# Mutating an antibody Fv against a bacterial heme-binding protein

Target, a heme-binding protein from Pseudomonadota: MSKMKQKLFAGFFAAGSMVVAFSAGAQVSTSGYVLPMNLALQGALEAVQTCAAKGYDVTATVVDVAGTPQVVLRGDHATIHTKDTAYRKAYTIVTMGPIFHLDVTSQFLDTLAKYPPLAAQGLAATPNVLALPGGAAIKVHDEIVAGIGVGGSPGGDKDEACAKAGVAKIQAGLPH

Starting Fv: VH: QVQLQESGPGLVKPSQTLSLTCSFSGFSLSNDYYELGWIRQPSGKGLEWLAYIEDSDDTYYNPSLKSRLTISKDTSKNQVSLKITSVTAADTAVYFCARGTSPYFAYWGQGTLVTVSS VL: DIQMTQSTSSLSASVGDRVTITCRASQRVGIFVAWYQQKPGKAVKLLIYYASILQSGVPSRFSGSGSGTDYTLTISSLQQEDFATYFCQQYYKFTVTFGQGTKLEIK

Backbone model:
């Protein structure tokens, strides 16, 4: 599987304190960065409008590192199923992305292809996971800090292009 | 900072193939999202869009020129290229490459003049 | 094929004037219109995208409007550095078309 970085936290406390060293398993976030709602909105809006320029009616969803929705934008005429598919693609990138070092959910499909079919089915069946293209990671210093998911275009690859456009739009506003 | 630089032959003979290359800095075709386009401007005239290529490798062409155009990219060299076959004097122009996140272009190269002449 | 028409090829105005440049699409293109500034010897500069959104670093005296077939670029108080040629562009449904350009000359 992916290599896990171990982080050691060394602190100095008053008498009786101990240094706590963490042997990190799968980590969702270690930077403490929280994507501002205004940037999340700009990213989601760009994703919807990029798809709309191409004639695709989509929903874009931005989630935080816990998978909690921060912004949900249903583009004009996007169908109700996109509420769930956009969310699950965003959820997938913030949960599976740190584990497998993903930039986009299409890479998760490549990862699953390396497993026996039963194991891949089990992993893809994890609640709120959706093994489809259309999710993109929002990163600060190579750490996933949020995710954007898009649903409603004629194919997952088209959804994913729009999600990536949303990330690109806000990239200059992220810490470098 | 995103920078684009066009490179071309300067002079091309009629009926030959014109080849242009655009090199990038400040972003990566391997890691970053892009829509990359070619636009030309004949002397004293307006801008004419030629082609663009999406991050997904889908390509789109000006319908009036599509039979003569090929856009391609080389992610390892961080370059996008345009070929125009069967050139005539009407293809004499300044050629720009440009980058955006949609087919509106936030970053433009300075342009390269191509003259089609015997 | 979507045509973008800038009916005025050249426009003269004085510093401080309010200037409006118009662009008409041959069919509806929604908000998928951009405006560009071109000066001799300079790279083309994006001013407006999605018909009305100001690009980062562009002075607030520039604004855009339109959502159907008729689009405008407005400069609220013309400055000397605004001498340039201005192009509209549509980018609806995988095609790109530029207007012919409007040259803005300072009196």
């Amino acid at each position: 599987m992916s290599k896990m970085k171990q982080k050691l936290f060394a602190g100095f406390f008053a008498a009786g304190s101990m240094v706590v060293a963490f042997s990190a398993g799968a980590q969702v976030s270690t930077s403490g960065y929280v994507l501002p709602m205004n940037l999340a909105l700009q990213g989601a809006l760009e994703a919807v409008q990029t798809c709309a320029a191409k004639g695709y009616d989509v929903t874009a969803t931005v989630v935080d590192v816990a998978g909690t929705p921060q912004v949900v934008l249903r583009g004009d005429h996007a169908t109700i199923h996109t509420k769930d598919t956009a969310y699950r693609k965003a959820y997938t990138i913030v949960t599976m992305g740190p584990i497998f070092h993903l930039d986009v959910t299409s890479q998760f499909l490549d990862t699953l292809a390396k497993y026996p079919p039963l194991a891949a089915q089990g992993l893809a069946a994890t609640p709120n996971v959706l093994a489809l293209p259309g999710g993109a990671a929002i990163k600060v210093h190579d750490e996933i800090v949020a995710g954007i998911g898009v649903g409603g275009s004629p194919g997952g690859d088209k959804d994913e292009a729009c999600a990536k456009a949303g990330v690109a739009k806000i990239q200059a506003g992220l810490p470098h | 900072q995103v920078q684009l630089q066009e490179s071309g032959p300067g002079l091309v003979k009629p009926s030959q193939t014109l080849s242009l290359t655009c090199s990038f800095s400040g972003f990566s075709l391997s890691n970053d999202y892009y829509e990359l386009g070619w636009i030309r401007q004949p002397s004293g005239k307006g801008l004419e869009w030629l082609a663009y290529i999406e991050d997904s490798d889908d390509t789109y062409y000006n319908p009036s020129l599509k039979s003569r155009l090929t856009i391609s990219k080389d992610t390892s060299k961080n370059q996008v290229s345009l070929k125009i076959t069967s050139v005539t004097a009407a293809d004499t122009a300044v050629y720009f490459c440009a980058r955006g996140t949609s087919p509106y272009f936030a970053y433009w190269g300075q342009g390269t003049l191509v003259t089609v002449s015997s | 094929d979507i045509q973008m028409t800038q009916s005025t090829s050249s426009l003269s105005a004085s510093v401080g004037d309010r200037v409006t440049i118009t662009c008409r699409a041959s069919q509806r293109v929604g908000i998928f219109v951009a405006w560009y500034q071109q000066k001799p010897g300079k790279a083309v500069k994006l001013l407006i995208y999605y018909a009305s959104i100001l690009q980062s670093g562009v002075p607030s005296r520039f604004s855009g409007s339109g959502s159907g077939t008729d689009y405008t670029l407005t400069i609220s108080s013309l400055q000397q550095e605004d001498f340039a040629t201005y192009f509209c562009q549509q980018y609806y449904k995988f095609t790109v078309t530029f207007g012919q350009g409007t040259k803005l000359e300072i009196k």

The site is mostly helical, spanning target Glu46 to Tyr56 and Lys158 to Lys169. Its lysines attract acidic side chains, while its alanines offer surfaces for aromatic rings.

Binder residues are marked HC (heavy chain) or LC (light chain), each numbered sequentially; unmarked residues are the target's. All structures and binding effects here are computed, not measured.

## Tyrosine in place of HC Glu54, asparagine in place of HC Tyr104, methionine in place of LC Phe32

Problem: Could you tell me whether these mutations improve affinity over the starting Fv, our initial reference?

Solution: No, predicted affinity drops sharply. In the reference, HC Glu54 forms a salt bridge with Lys54, HC Tyr104 hydrogen-bonds to Glu46, and LC Phe32 covers Ala52 and Ala53. The mutant cannot be placed reliably, perhaps because all these contacts are disturbed together.

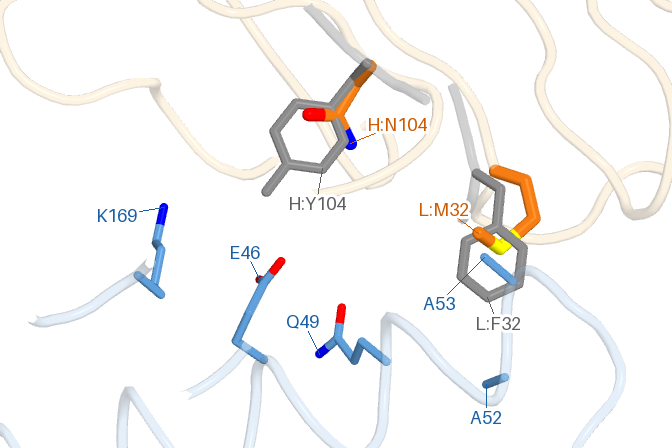
Methionine in place of LC Phe32 and asparagine in place of HC Tyr104, overlaid on the reference pose (old side chains gray, new orange), near target Glu46, Ala52 and Ala53 (blue). Here and below, any dashes link polar atoms that lie close in one sampled model; the description keeps to bonds found in a majority of the models.

## Asparagine in place of both HC Ser56 and LC Phe94

Problem: Does this pair improve binding, or is it a liability?

Solution: It improves predicted binding, and the mutant becomes the reference. HC Asn56 grazes Asp157, where serine has no lasting contact. LC Asn94 stays against Lys54 but gives up Tyr56. These contacts do not readily explain the gain.

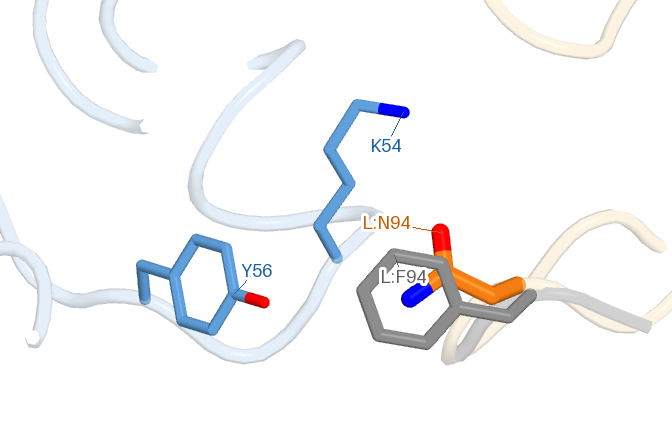
Asparagine in place of LC Phe94, beside Lys54 and Tyr56.

## Glutamine in place of HC Tyr33, tyrosine in place of LC Phe32

Problem: Do these mutations improve binding?

Solution: No, they make predicted binding much worse. HC Tyr33, in CDR-H1, lies across Ala161, Lys164, Ala165 and Ala168. Flexible, polar glutamine may suit that patch poorly, but the mutant has no dependable pose, and LC Tyr32 could share the blame.

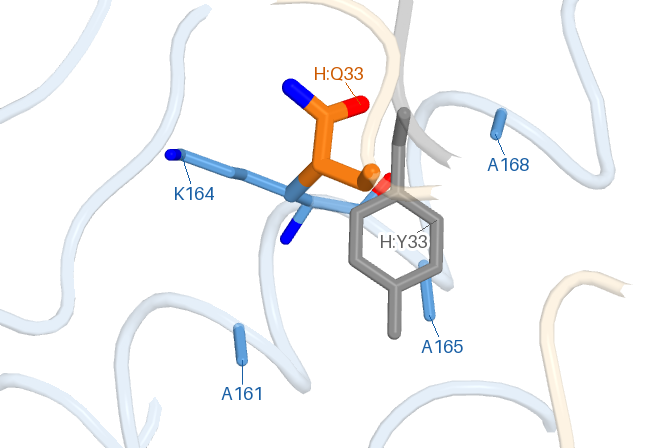
Glutamine in place of HC Tyr33, beside Ala161, Lys164, Ala165 and Ala168.

## Tyrosine in place of HC Thr101, tryptophan in place of LC Asn94

Problem: Judge this mutant: does binding drop?

Solution: Yes, modelled binding drops steeply. HC Tyr101 trades threonine's glancing contacts for packing against Ala168 and Lys169, while LC Trp94 only skims Ala53 and Lys54, loosening asparagine's contact with the latter. Either ring may be too bulky.

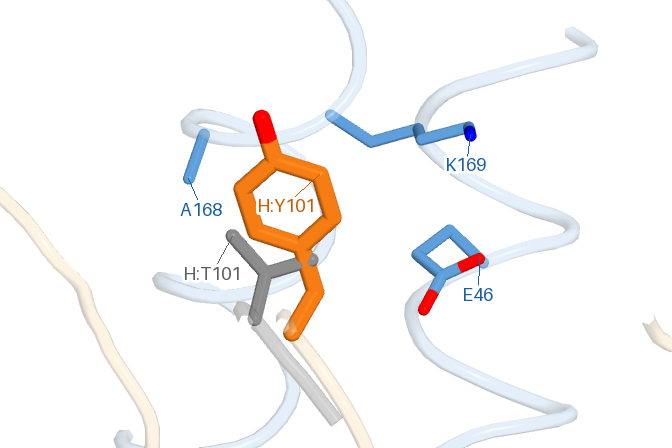
Tyrosine in place of HC Thr101, near Glu46, Ala168 and Lys169.

## Valine in place of HC Tyr33, histidine in place of LC Tyr49

Problem: How would these mutations change the interaction?

Solution: They are predicted to weaken it. LC His49, in the framework, preserves the hydrogen bond to Lys169, but HC Val33 reaches only Lys164. Uncovering the neighboring alanines is a plausible cost.

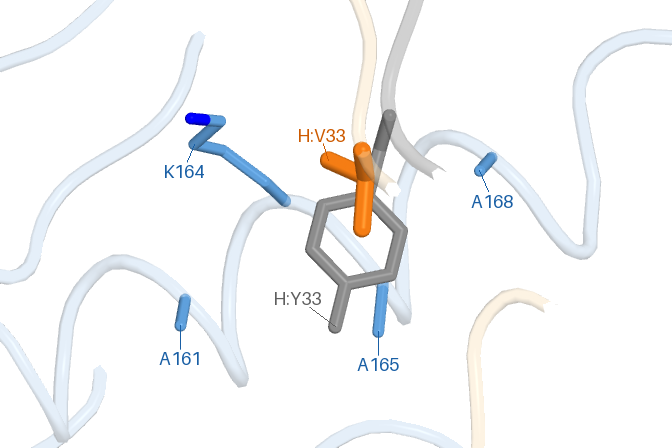
Valine in place of HC Tyr33, near Ala161, Lys164, Ala165 and Ala168.

## Serine in place of HC Asp58, tyrosine in place of LC Phe32

Problem: Would you kindly say whether this pair improves affinity?

Solution: No, computed affinity drops. HC Ser58, in CDR-H2, loses aspartate's salt bridge to Lys158, whereas LC Tyr32 still covers Ala52 and Ala53. The missing charge seems the likelier cause, though the added ring hydroxyl may contribute.

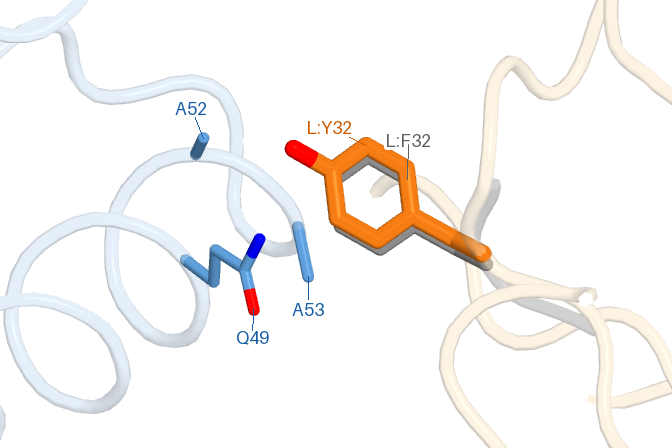
Tyrosine in place of LC Phe32, beside Gln49, Ala52 and Ala53.

## Histidine in place of HC Tyr52, arginine in place of LC Tyr50

Problem: Do these mutations help binding, or are they a liability?

Solution: They are a predicted liability. LC Tyr50, in CDR-L2, hydrogen-bonds to Glu46 and rests against it and Gln49. Arginine makes a salt bridge to Glu46 and a hydrogen bond to Gln49, which may not compensate for the ring. HC His52 also loses tyrosine's faint contact with Lys54.

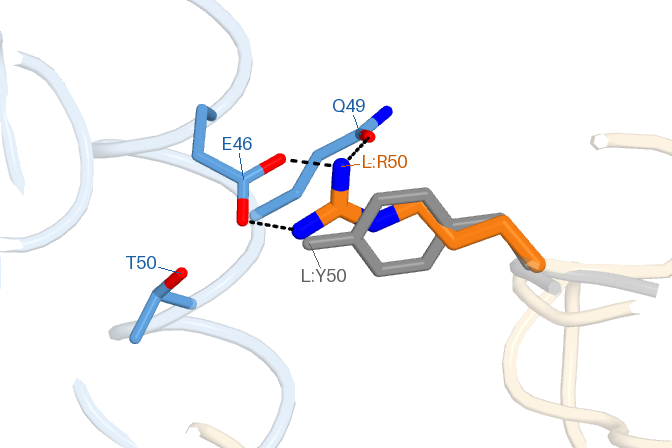
Arginine in place of LC Tyr50, near Glu46, Gln49 and Thr50.

## Histidine in place of HC Tyr33, tyrosine in place of HC Ser102, leucine in place of LC Tyr49

Problem: Does this combination improve binding?

Solution: No, predicted binding is far worse, and no reliable pose emerges. HC His33 may cover the alanine patch poorly, HC Tyr102 may crowd Thr50, which serine only brushes, and LC Leu49 lacks a group to hydrogen-bond with Lys169.

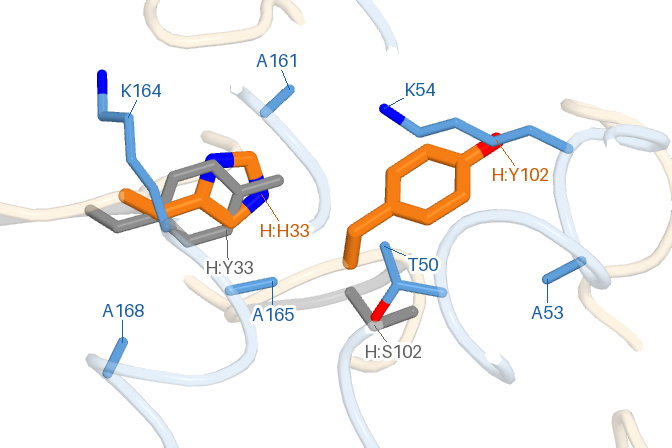
Histidine in place of HC Tyr33 and tyrosine in place of HC Ser102, near Thr50, Lys54, Lys164 and Ala165.

## Phenylalanine in place of both HC Tyr33 and LC Tyr49

Problem: Judge the removal of both hydroxyls: does binding drop?

Solution: Yes, predicted binding falls sharply. HC Phe33 keeps tyrosine's packing partners, but LC Phe49 loses the hydrogen bond to Lys169 and hardly reaches it. That bond may matter, although an unseen role for the HC Tyr33 hydroxyl cannot be excluded.

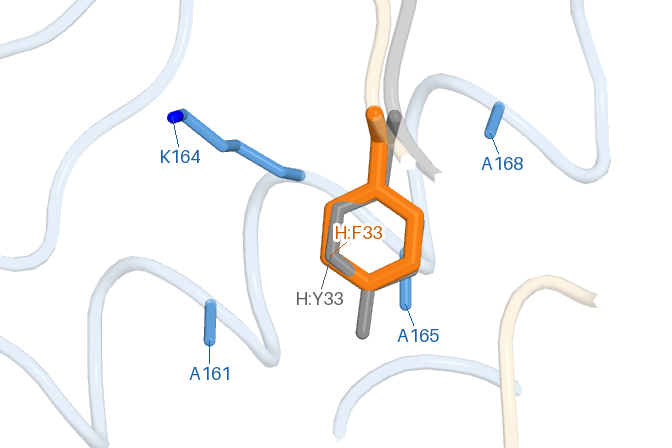
Phenylalanine in place of HC Tyr33, beside Ala161, Lys164, Ala165 and Ala168.

## Valine in place of HC Ser102, arginine in place of HC Tyr104

Problem: How would these CDR-H3 mutations change the interaction?

Solution: They are expected to strengthen it, and the mutant becomes the reference. Marginal contacts firm up: HC Val102 settles against Thr50, and HC Arg104 forms a salt bridge with Glu46. Together these apparently outweigh arginine's closeness to positive Lys169 and HC Tyr33's lost contact with Ala161.

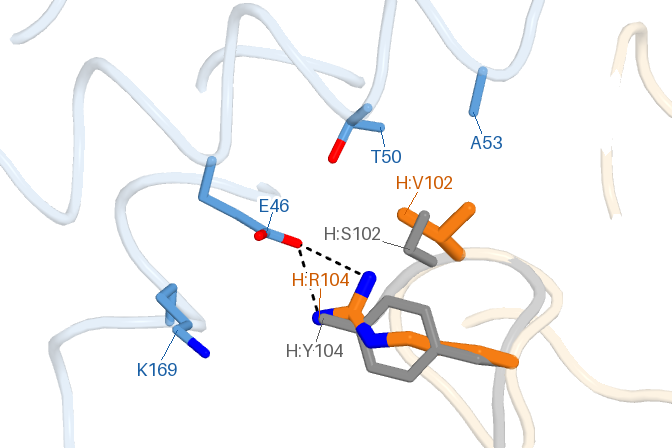
Valine in place of HC Ser102 and arginine in place of HC Tyr104, near Glu46, Thr50 and Lys169.

## Isoleucine in place of HC Glu35, methionine in place of LC Tyr91, phenylalanine in place of LC Asn94

Problem: Could you say whether these mutations improve affinity?

Solution: Yes, predicted affinity improves, making this the reference. HC Ile35 gives up a salt bridge to Lys54, LC Met91 touches Ala53 more lightly than tyrosine, and the restored LC Phe94 stays against Lys54. The gain may come from CDR-H3 resettling: HC Val102 now meets Lys54 and hydrogen-bonds to Thr50 through its own backbone, while HC Pro103 rests on Ala53.

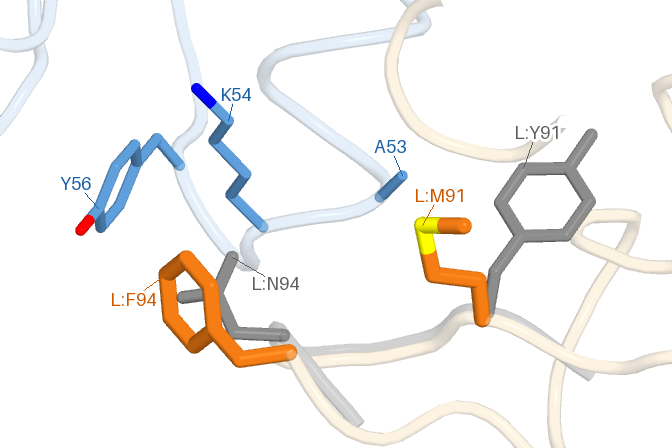
Phenylalanine in place of LC Asn94 and methionine in place of LC Tyr91, near Ala53, Lys54 and Tyr56.

## Glutamate in place of HC Asp55, glycine in place of LC Lys93

Problem: Is this pair an improvement or a liability?

Solution: It is a liability for modelled binding. HC Glu55 retains the salt bridge to Lys164. LC Gly93 keeps the backbone hydrogen bond with Ala53 but loses lysine's packing against Gly55. Glycine may loosen CDR-L3, or the longer acid may fit less well.

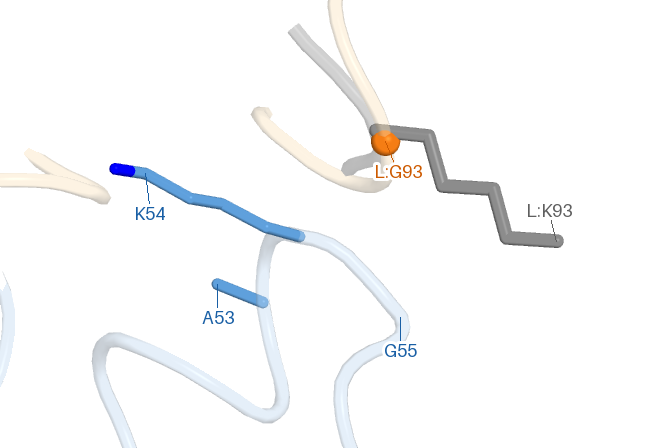
Glycine in place of LC Lys93, beside Ala53, Lys54 and Gly55.

## Tyrosine in place of both HC Pro103 and LC Met91, lysine in place of LC Tyr50

Problem: Do these mutations improve binding?

Solution: No, computed binding is much worse. HC Tyr103 loses proline's contact with Ala53, which LC Tyr91, like methionine, only grazes. LC Lys50 pairs with Glu46, but hydrogen bonds to Thr50 from this position and HC Val102 disappear. Removing proline may reshape CDR-H3, compounding the loss of the LC Tyr50 ring.

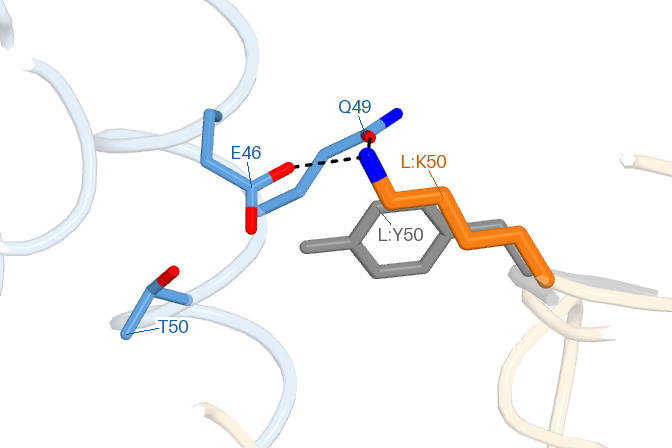
Lysine in place of LC Tyr50, near Glu46, Gln49 and Thr50.

## Glutamine in place of HC Asp55, serine in place of HC Thr101, threonine in place of LC Ile53

Problem: Judge this mutant: does binding drop?

Solution: No, predicted binding climbs, and these mutations are kept. HC Gln55 exchanges the salt bridge with Lys164 for a hydrogen bond. HC Ser101 brushes Thr50 and Ala165 as well as threonine's partner Glu46, and LC position 53 stays clear of the target. The contacts leave the gain unexplained.

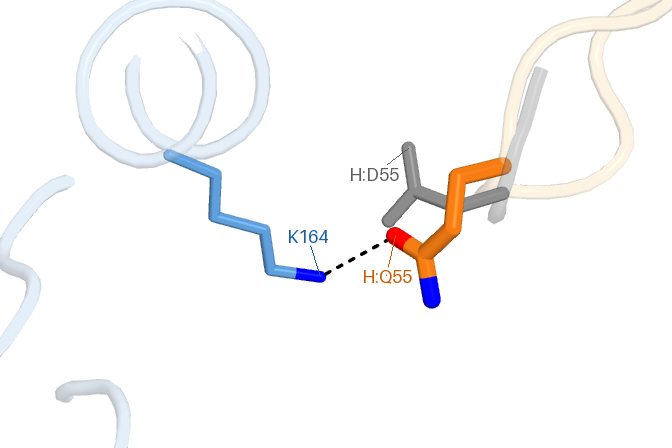
Glutamine in place of HC Asp55, beside Lys164.

## What this target wants

This last mutant is the best overall, with a confidently modelled interface and far better predicted binding than the start.

Final Fv: VH: QVQLQESGPGLVKPSQTLSLTCSFSGFSLSNDYYILGWIRQPSGKGLEWLAYIEQNDDTYYNPSLKSRLTISKDTSKNQVSLKITSVTAADTAVYFCARGSVPRFAYWGQGTLVTVSS VL: DIQMTQSTSSLSASVGDRVTITCRASQRVGIFVAWYQQKPGKAVKLLIYYASTLQSGVPSRFSGSGSGTDYTLTISSLQQEDFATYFCQQMYKFTVTFGQGTKLEIK

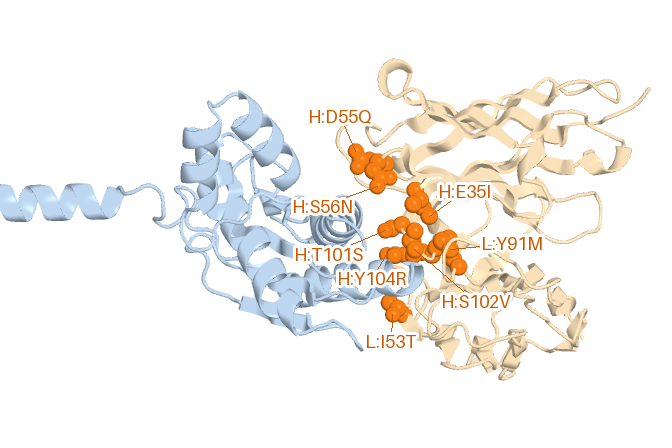
The final complex, target pale blue and binder pale orange, with side chains that differ from the start as orange spheres.

The predictions favor aromatic rings on the helical surfaces: HC Tyr33 over Ala161, Lys164 and Ala165, LC Phe32 over Ala52 and Ala53, and LC Tyr50 against Glu46 and Gln49. In CDR-H3 they favor compact HC Ser101, HC Val102 and HC Pro103, followed by positive HC Arg104 facing Glu46.

Acidic HC Glu54 and HC Asp58 pair with Lys54 and Lys158, while neutral HC Gln55 suffices for Lys164. LC Lys93 and LC Phe94 cover the Gly55–Tyr56 loop.

The predictions discourage replacing HC Tyr33, putting a positive charge at LC 50, removing hydrogen-bonding ability at LC 49, and adding large rings at HC 101 to 103. Because every mutant combines mutations, each single-position preference remains an inference.